Engineer: The target is thioredoxin, from the flowering-plant group Mesangiospermae.

Target sequence: MLVEVRMMGVLVSSPTTLVGQDLSMVVDFTASWCPPCRLIAPFLAELAKKLPQVIFVKVDVDELKQVASDWAIEAMPTFKFLREGKIIDTVVGAKKEELEATIAKHVSTA

The starting design is an antibody Fv, with each chain numbered sequentially from its first residue: VH: EVQLVESGGGLVQPGGSLRLSCAASGYTFRIYSIHWVRQAPGKGLEWIGGILIFINIKIFSPKFKGRFTISADTSKNTAYLQMNSLRAEDTAVYYCARLRFFDHLDYWGQGTLVTVSS VL: DIQMTQSPSSLSASVGDRVTITCRASSSVSDLYVHWYQQKPGKAPKLLIYSASNLESGVPSRFSGSRSGTDFTLTISSLQPEDFATYYCQQTRSGGTFGQGTKVEIK

The two are predicted to dock like this:
């Protein structure tokens, strides 16, 4: 599921899709001017369809400069992996294979 | 029924610290954000900041960043406002409010008074 | 930050009057991000209108909202005794800035 963070909230199609404990999240720090970000975007959209148990969160670093600064984002795209609100891994750059491997490492296949 | 209840207000000396609590009930706490808004006596509403609980993202008005911090404990359905280095101008009623997904504050607590006085 | 300049600061009106309160944004802001609240003395604010023109559930139909350019308007078509309150606009596009409020007093 793909979620976009806004200045005071989030944009989702249905709030009930966020119901559940221990959700695995992949936070994509991105920018519209960023060519590697645009290249990987279709791949992320497909992952979001294939992995309904994973929440893919989009943070535009220009719209949310305070958040990007607080999370020490220095390059785009940067992917932060969260479990229970804690950062458990990071992938810097549009590295499709590394991103898939890191998702597989942290997402239960049960 | 959605309810938000603030607590922890009181009298504090300048330079002191105080932590406010916002206990939420009647909805799924994790999927909404909680925001803090204050109102000095006889004055208007002032947005302080909020926490997007499900992702643990905090966003502050630039005026308060650094002195105030926001957190949440999902096991207690409670959000917190930590206020440090308090000044007389921080005297206000402090409200917590729930943000609906389209950026409006639909439920508010009744507020808790903080008085900063020597 | 987008500033919201609310006018008038206060007004007096009779029951049945049409009341108009205006909020002007300091720069362009989408309807999605402008909201109106009512606050009665000693009480927390209450959401009236979200995203410029959408009436919150349980709010009487005499309340309405609209936009013209950077001017956002709250209208009470026929003022009632229970509408005696202070009204705030808020923008949420860049921070969560409130207008300074408009106190509505009944003559």
């Amino acid at each position: 599921m793909l979620v976009e963070v806004r200045m005071m909230g989030v944009l989702v199609s249905s709030p009930t899709t966020l119901v559940g404990q221990d959700l695995s999240m992949v936070v994509d720090f991105t920018a519209s001017w960023c060519p590697p970000c645009r290249l990987i975007a279709p791949f992320l959209a497909e992952l979001a369809k294939k992995l309904p148990q994973v929440i893919f969160v989009k943070v535009d670093v220009d719209e949310l400069k305070q958040v990007a600064s607080d999370w020490a984002i220095e390059a785009m795209p940067t992917f932060k992996f969260l479990r229970e609100g804690k950062i458990i891994d990071t992938v810097v750059g549009a590295k499709k294979e590394e991103l898939e491997a890191t998702i597989a490492k942290h997402v239960s296949t049960a | 029924e959605v309810q938000l209840v603030e607590s922890g207000g009181g009298l504090v000396q300048p330079g002191g610290s105080l932590r406010l609590s916002c206990a939420a009930s009647g909805y799924t706490f994790r999927i909404y954000s909680i925001h803090w808004v204050r109102q000095a006596p006889g004055k208007g509403l002032e947005w302080i900041g909020g926490i997007l609980i499900f992702i643990n993202i905090k966003i502050f008005s630039p005026k308060f960043k650094g002195r105030f911090t926001i957190s949440a404990d999902t096991s207690k359905n409670t959000a917190y406002l930590q206020m440090n280095s308090l000044r007389a101008e921080d005297t206000a009623v402090y409200y917590c409010a729930r943000l609906r997904f389209f950026d409006h504050l639909d439920y508010w607590g009744q507020g808790t008074l903080v008085t900063v006085s020597s | 930050d987008i500033q919201m300049t609310q006018s008038p600061s206060s007004l007096s009106a009779s029951v049945g009057d049409r009341v108009t309160i205006t909020c002007r944004a300091s720069s362009s802001v989408s309807d999605l991000y402008v909201h109106w609240y009512q606050q009665k003395p000693g009480k927390a604010p209450k959401l009236l209108i979200y995203s410029a023109s959408n009436l919150e559930s349980g709010v009487p139909s005499r309340f309405s909202g609209s936009r013209s350019g950077t001017d956002f308007t709250l209208t009470i078509s026929s003022l009632q005794p229970e509408d005696f309150a202070t009204y705030y606009c808020q923008q949420t596009r860049s921070g969560g800035t409130f207008g300074q409020g408009t106190k509505v007093e009944i003559k």

Analyst: Everything said here about structure or binding is inferred from computed models; nothing has been measured.

Engineer: Trial 1 takes the starting design as the template and puts phenylalanine in place of heavy-chain Asp103, in CDR-H3. Does this substitution compromise recognition of the target?

Analyst: What Asp103 touches is unknown, because the template has no pose reliable enough to read. Yes, recognition is predicted to be compromised, and the template stays. The variant's pose is just as uncertain, so the contacts offer no explanation.

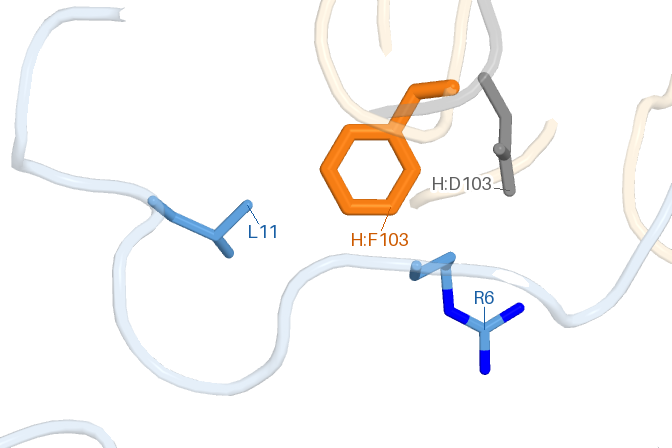
Heavy-chain phenylalanine (orange) in place of Asp103 (gray), near target Arg6 and Leu11 (blue), with the old binder laid onto the new pose. Here and below, any dashes link polar atoms that lie close in one sampled model; the discussion ignores those that don't recur across predictions.

Engineer: Trial 2 keeps that phenylalanine in place of Asp103 and adds asparagine in place of heavy-chain Phe101, also in CDR-H3. Does the pair improve complementarity at the interface?

Analyst: The template's contacts at both positions are still unreadable. No, binding is predicted to worsen, and the template is unchanged. The model gives no dependable contacts for the new residues either, so neither substitution can be singled out.

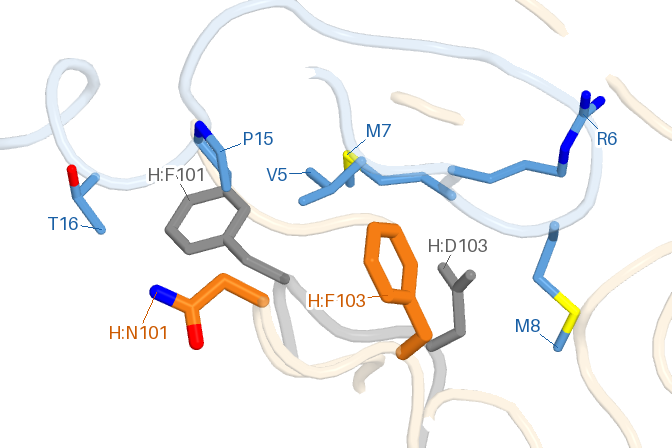
Heavy-chain asparagine in place of Phe101 and phenylalanine in place of Asp103, with target Val5, Arg6, Met7, Met8, Pro15 and Thr16; the old binder is laid onto the new pose.

Engineer: Trial 3 puts phenylalanine in place of heavy-chain Ile55, in CDR-H2. Compare this variant with the template: which is expected to bind more tightly?

Analyst: Ile55 has no readable contacts in this template. The template is expected to bind more tightly, so it carries forward. The variant's contacts can't be read either. Phenylalanine is the bulkier side chain, and a poor fit is possible, but that is only an inference from size.

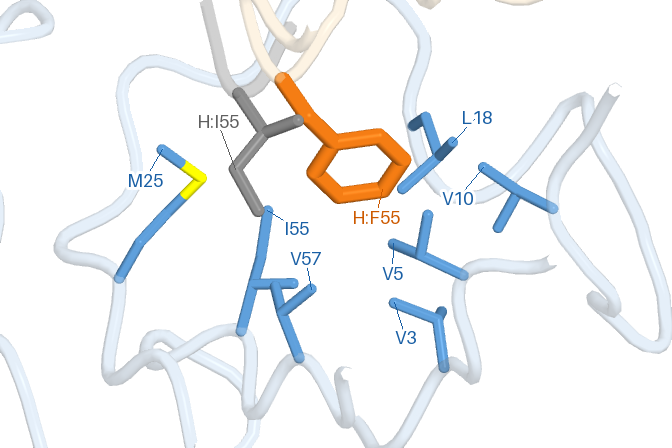
Heavy-chain phenylalanine in place of Ile55, with target Val3, Val5, Val10, Leu18, Met25, Ile55 and Val57.

Engineer: Trial 4 combines leucine in place of heavy-chain Ile59, in CDR-H2, with arginine in place of light-chain Gly95, in CDR-L3. Does the pair compromise recognition?

Analyst: Neither old residue has a contact that can be trusted. Yes, the models predict compromised recognition, and the template stays. The new contacts are equally unclear. Arginine brings bulk and charge where glycine has no side chain, which may hurt, but leucine shares the trial.

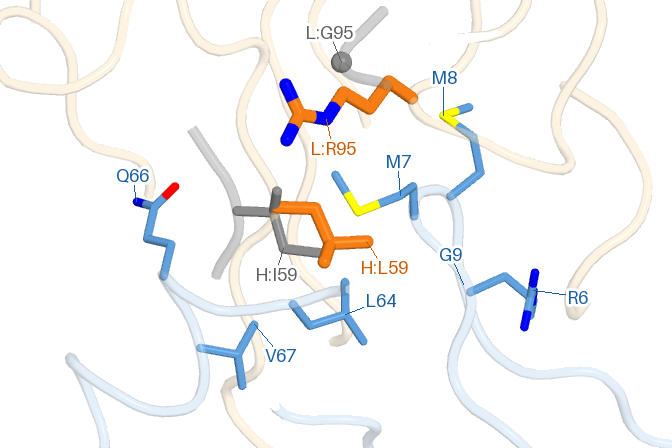
Heavy-chain leucine in place of Ile59 and light-chain arginine in place of Gly95, with target Arg6, Met7, Met8, Gly9, Leu64, Gln66 and Val67.

Engineer: Trial 5 makes three heavy-chain substitutions: proline in place of Lys58 in CDR-H2, and methionine in place of Leu99 and glycine in place of Arg100 in CDR-H3. Do they improve complementarity?

Analyst: The old residues' contacts are unreadable. Yes, binding is predicted to improve, and this variant becomes the template. Contacts can now be read: Met99 packs against target Met7 and Met8, while Pro58 grazes target Asp70 and Gly100 grazes Met8. The greasy methionine contact probably helps, though the three changes can't be separated.

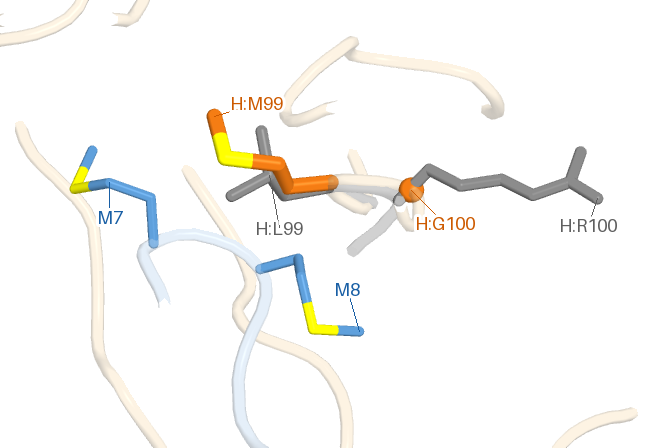
Heavy-chain methionine in place of Leu99 and glycine in place of Arg100, with target Met7 and Met8; the old binder is laid onto the new pose.

Engineer: Trial 6 puts tryptophan in place of heavy-chain Arg30, in CDR-H1, and arginine in place of heavy-chain Asp103. Which is predicted to bind more tightly, the variant or the template?

Analyst: In the template, Arg30 lightly touches target Leu18, Gln21 and Met25, and Asp103 forms a salt bridge with target Arg6. The template does, by a large predicted margin, and it stays. The variant has no trustworthy contacts. Arginine at 103 would set positive charge against positive Arg6, a likely problem, but tryptophan may contribute too.

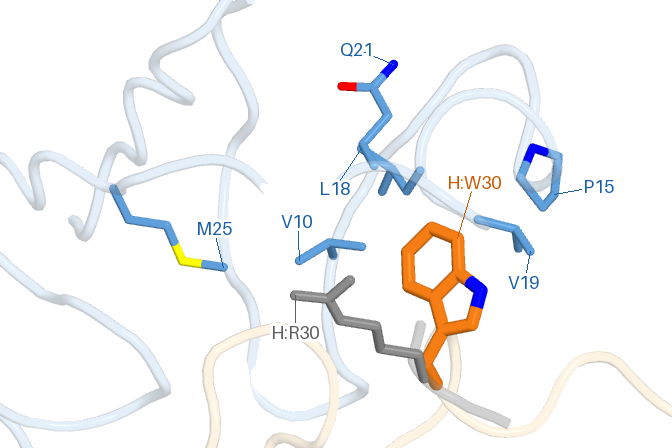
Heavy-chain tryptophan in place of Arg30, with target Val10, Pro15, Leu18, Val19, Gln21 and Met25; the variant is laid onto the earlier design's pose.

Engineer: Trial 7 puts valine in place of heavy-chain Ile57, in CDR-H2, and histidine in place of heavy-chain Gly100. Does the pair compromise recognition?

Analyst: Ile57 packs against target Val67 and Trp71; Gly100 only grazes Met8. Yes, recognition is predicted to be badly compromised, and the template holds. The variant's pose is too uncertain to show new contacts. Valine is a modest trim, whereas histidine adds a whole ring where there was no side chain, so crowding there is a reasonable but untested suspicion.

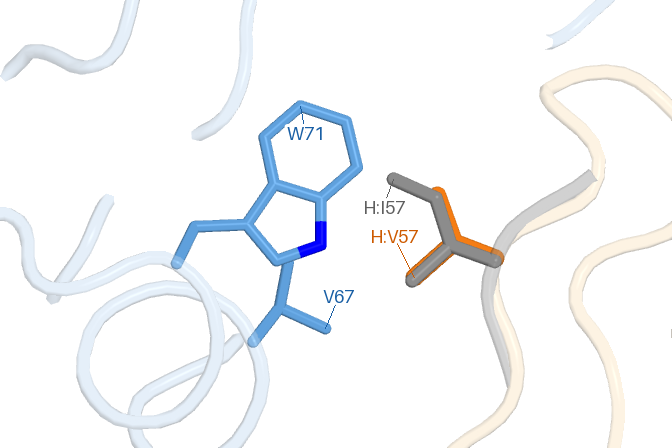
Heavy-chain valine in place of Ile57, with target Val67 and Trp71; the variant is laid onto the earlier design's pose.

Engineer: Trial 8 puts leucine in place of heavy-chain Ile59 and isoleucine in place of light-chain Arg93, in CDR-L3. Does this improve complementarity?

Analyst: Ile59 packs against target Val67, and light-chain Arg93 forms a salt bridge with target Glu63. No, binding is predicted to worsen greatly, so the template remains. No new contacts can be relied on. Isoleucine has no charge to offer Glu63, which probably costs something; the share due to leucine is unknown.

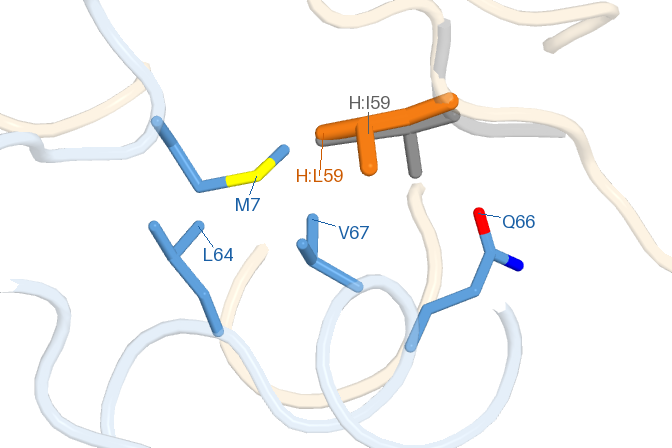
Heavy-chain leucine in place of Ile59, with target Met7, Leu64, Gln66 and Val67; the variant is laid onto the earlier design's pose.

Engineer: Trial 9 puts aspartate in place of heavy-chain Ser33, in CDR-H1, and arginine in place of heavy-chain Gly100. Which is predicted to bind more tightly?

Analyst: Ser33 packs against target Met8. Its side chain hydrogen-bonds to the backbone of Met7 and Met8, and its backbone also pairs with that of Met8. Gly100 grazes Met8. The template is predicted to bind far more tightly, and it stays. The variant's contacts are undefined. Both substitutions bring charge close to greasy methionines, a plausible cost that can't be divided between them.

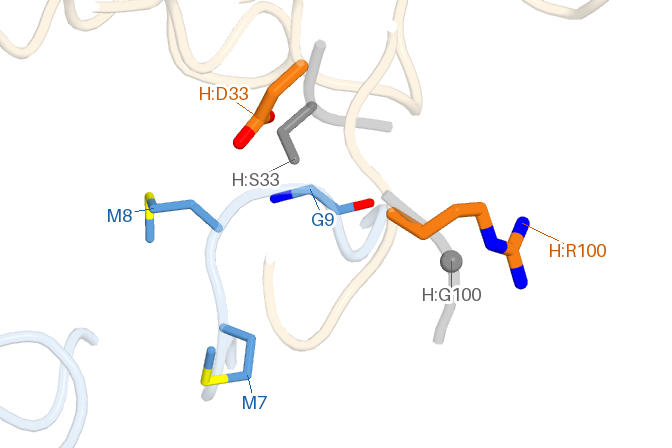
Heavy-chain aspartate in place of Ser33 and arginine in place of Gly100, with target Met7, Met8 and Gly9.

Engineer: Trial 10 puts glycine in place of heavy-chain Asp103 and aspartate in place of light-chain Ser30, in CDR-L1. Does the pair compromise recognition?

Analyst: Asp103 holds its salt bridge with target Arg6; light-chain Ser30 has no steady contact. No, recognition is predicted to improve, and this variant becomes the template. Neither new residue contacts the target steadily, but heavy-chain Leu52 now packs against target Val5. That may help, yet the contacts don't fully explain a gain that comes with a lost salt bridge.

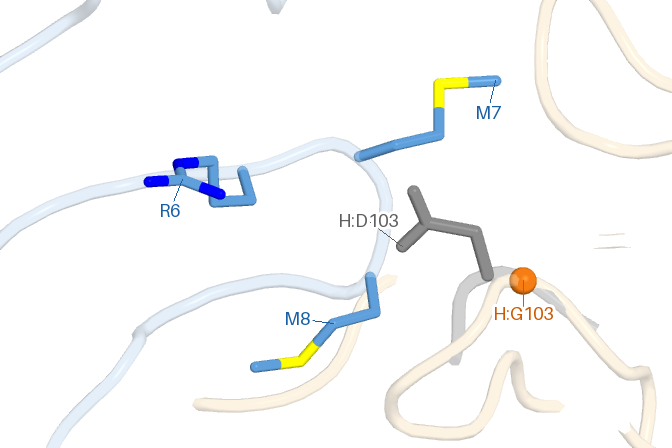
Heavy-chain glycine in place of Asp103, with target Arg6, Met7 and Met8.

Engineer: Trial 11 makes two CDR-H2 substitutions: phenylalanine in place of heavy-chain Leu52 and leucine in place of heavy-chain Ile59. Do they improve complementarity?

Analyst: Leu52 packs against target Val5, Met7 and Leu64; Ile59 packs against Met7 and Val67. No, binding is predicted to worsen greatly, and the template stays. The new contacts can't be read. All four side chains are greasy, so size or shape is the likelier trouble, with no way to say at which position.

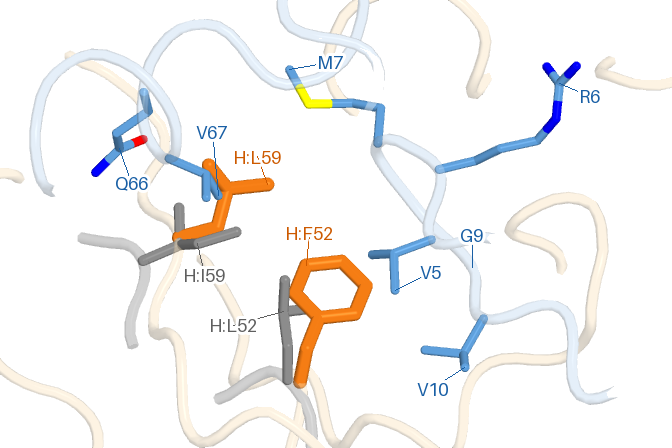
Heavy-chain phenylalanine in place of Leu52 and leucine in place of Ile59, with target Val5, Arg6, Met7, Gly9, Val10, Gln66 and Val67.

Engineer: Trial 12 puts serine in place of heavy-chain Ile59, alone. Which is predicted to bind more tightly?

Analyst: Ile59 packs against target Met7 and Val67. The template is, by a wide predicted margin, and it carries forward. The serine variant gives no dependable pose. Here the loss belongs to one position: small, polar serine probably can't replace isoleucine's greasy surface.

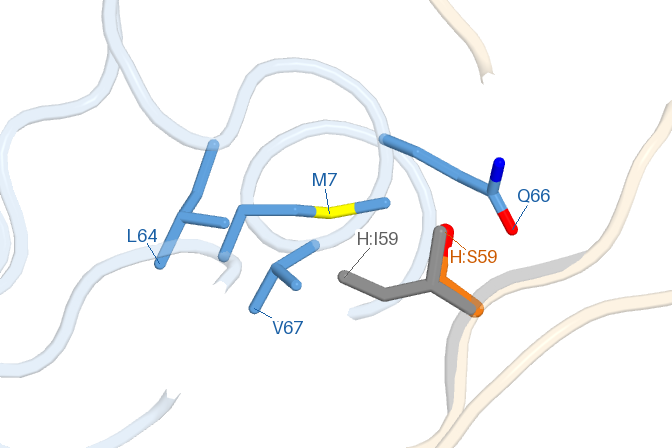
Heavy-chain serine in place of Ile59, with target Met7, Leu64, Gln66 and Val67; the variant is laid onto the earlier design's pose.

Engineer: Trial 13 puts tyrosine in place of heavy-chain Phe54, in CDR-H2. Does this substitution compromise recognition?

Analyst: Phe54 packs against target Val3, Val10, Leu18, Met25 and Ile55. Yes, recognition is predicted to be severely compromised, and the template is kept. Tyrosine's own contacts are unclear. It differs from phenylalanine only by a hydroxyl, so the likely cost is placing a polar group among greasy side chains.

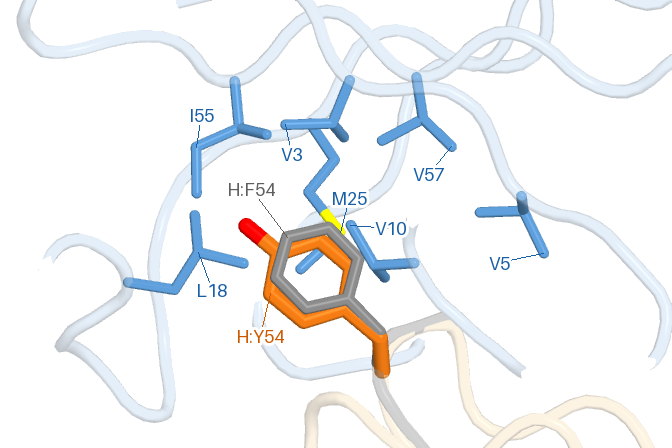
Heavy-chain tyrosine in place of Phe54, with target Val3, Val5, Val10, Leu18, Met25, Ile55 and Val57.

Engineer: Trial 14 puts asparagine in place of heavy-chain Phe101, this time alone. Does it improve complementarity?

Analyst: Phe101 packs against target Leu11. Yes, binding is predicted to improve, and the variant becomes the template. Asn101 merely grazes target Met8, so the contacts don't explain the gain; a greasy contact is actually given up.

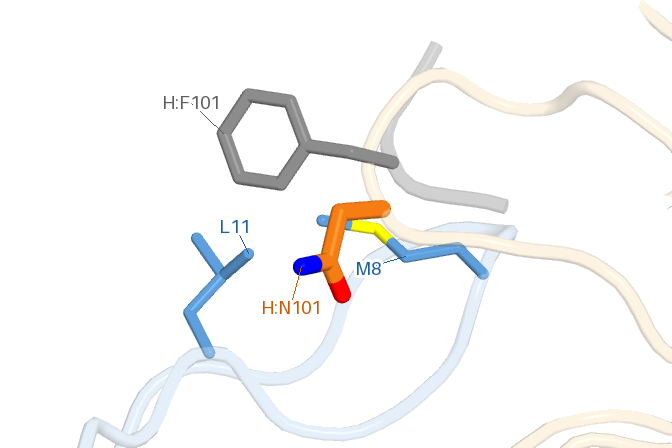
Heavy-chain asparagine in place of Phe101, with target Met8 and Leu11.

Engineer: Trial 15 puts threonine in place of heavy-chain Tyr32, in CDR-H1, and serine in place of heavy-chain Ile57. Which is predicted to bind more tightly?

Analyst: Tyr32 lightly touches target Met8 and Gly9; Ile57 packs against Val67 and Trp71. The variant is, by a large predicted margin, and it becomes the template. Thr32 keeps the same light touches. Ser57 still packs against Val67 and now hydrogen-bonds to Trp71, while heavy-chain Lys65 gains a hydrogen bond to Gln66. Heavy-chain His35 and Trp47 lose their packing on Met7. The new polar contacts probably outweigh that, though the two substitutions remain unseparated.

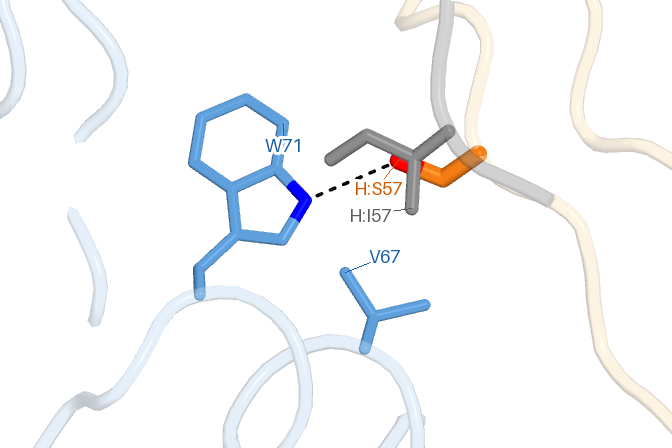
Heavy-chain serine in place of Ile57, with target Val67 and Trp71.

Engineer: Trial 16 puts phenylalanine in place of heavy-chain Gly103 and alanine in place of light-chain Gly96, in CDR-L3. Does the pair compromise recognition?

Analyst: Gly103 grazes target Met8, and light-chain Gly96 has no steady contact. No, recognition is predicted to improve, and this becomes the template. Phe103 packs against target Arg6, Met7 and Met8, light-chain Ala96 grazes Met7, and His35 and Trp47 regain their packing there. The added greasy contact likely helps. Phenylalanine at 103 fares poorly in the starting design, so its value seems to depend on its surroundings.

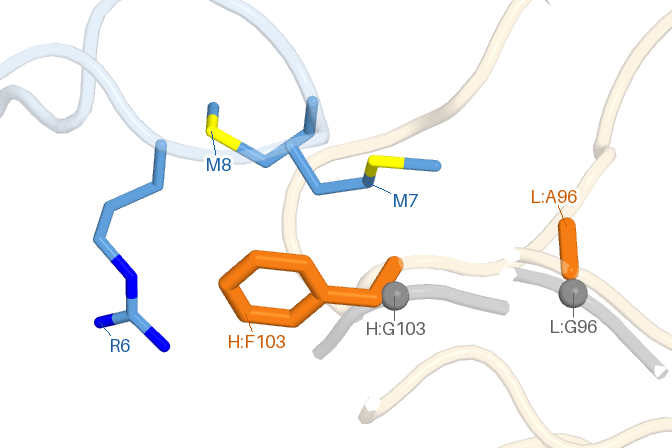
Heavy-chain phenylalanine in place of Gly103 and light-chain alanine in place of Gly96, with target Arg6, Met7 and Met8.

Engineer: Trial 17 puts tyrosine in place of heavy-chain Ile31, in CDR-H1, valine in place of heavy-chain Met99, and lysine in place of light-chain Ala96. Do these improve complementarity?

Analyst: Ile31 packs against target Val10, Pro15 and Leu18 and pairs backbone to backbone with Val10. Met99 packs against Met7 and Met8, which light-chain Ala96 approaches only at Met7. No, binding is predicted to worsen greatly, and the template stays. No new contacts are clear. Polar or charged groups replacing greasy ones may be to blame, but three changes share the loss.

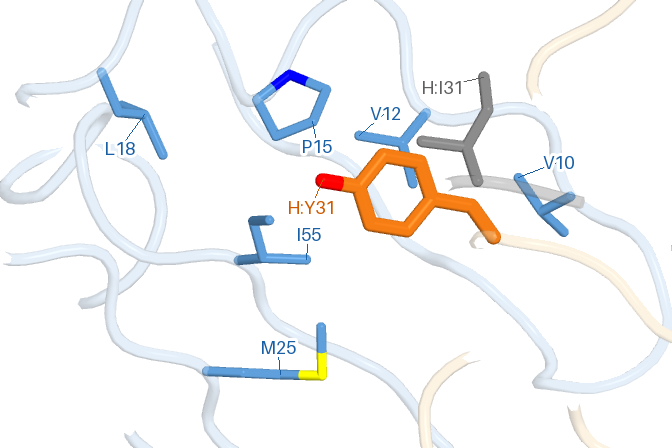
Heavy-chain tyrosine in place of Ile31, with target Val10, Val12, Pro15, Leu18, Met25 and Ile55.

Engineer: Trial 18 puts tryptophan in place of heavy-chain Phe54 and glutamate in place of light-chain Tyr33, in CDR-L1. Which is predicted to bind more tightly?

Analyst: Phe54 packs against target Val10, Leu18, Met25, Ile55 and Val57; light-chain Tyr33 hydrogen-bonds to target Arg6. The template is, by a large predicted margin, and it stands. The variant's contacts are unreadable. Tryptophan's extra bulk is one plausible cause, but the light-chain change can't be excluded.

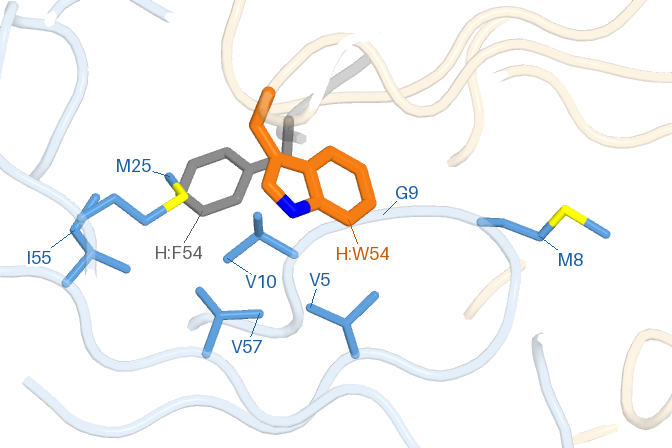
Heavy-chain tryptophan in place of Phe54, with target Val5, Met8, Gly9, Val10, Met25, Ile55 and Val57.

Engineer: Which design stands as the overall best?

Analyst: The variant from trial 16, predicted to bind far better than the starting design and modelled with a confident interface.

Final design: VH: EVQLVESGGGLVQPGGSLRLSCAASGYTFRITSIHWVRQAPGKGLEWIGGILIFINSPIFSPKFKGRFTISADTSKNTAYLQMNSLRAEDTAVYYCARMGNFFHLDYWGQGTLVTVSS VL: DIQMTQSPSSLSASVGDRVTITCRASSSVDDLYVHWYQQKPGKAPKLLIYSASNLESGVPSRFSGSRSGTDFTLTISSLQPEDFATYYCQQTRSGATFGQGTKVEIK

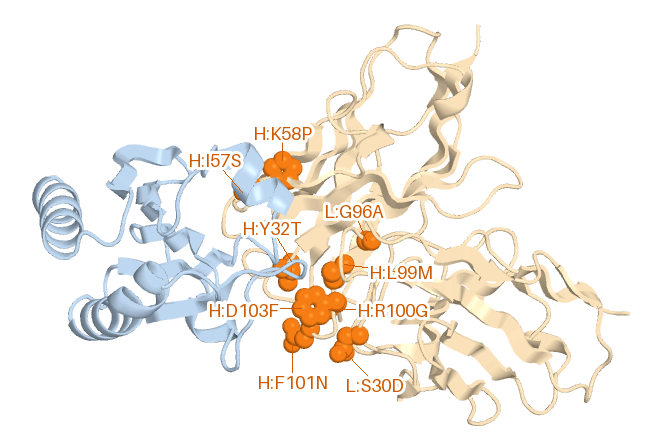
The whole final complex, with the target in pale blue, the binder in pale orange, and side chains that differ from the start as orange spheres.

Engineer: So what does this target want from a binder?

Analyst: The predictions favor a greasy heavy-chain core with polar and charged contacts around it. Position 54 favors phenylalanine: tyrosine alone loses heavily, and tryptophan loses in company. Position 59 favors isoleucine: serine alone fails, and leucine loses in all three of its trials, though never alone. Ile31, Leu52 and Met99 also supply greasy packing; their replacements lose only in combinations, so that evidence is softer. Ile55 packs against target Val5 and Trp71, and phenylalanine there loses in the starting design.

Around Met7 and Met8, small residues suit two positions. Ser33 hydrogen-bonds to the target's backbone, and Gly100 leaves room; aspartate at 33 and histidine or arginine at 100 appear only in losing pairs. Position 103 depends on context, with phenylalanine favored only in the later template. Asparagine at 101 helps alone, for reasons the contacts don't show.

For polar partners, the models favor serine at 57 for Trp71, Lys65 for Gln66 and Asp70, light-chain Arg93 for Glu63, and light-chain Tyr33 for Arg6. What to avoid, on these predictions, is a polar group in the greasy core, added bulk where the fit is close, and positive charge facing Arg6, with the last two resting largely on combined substitutions.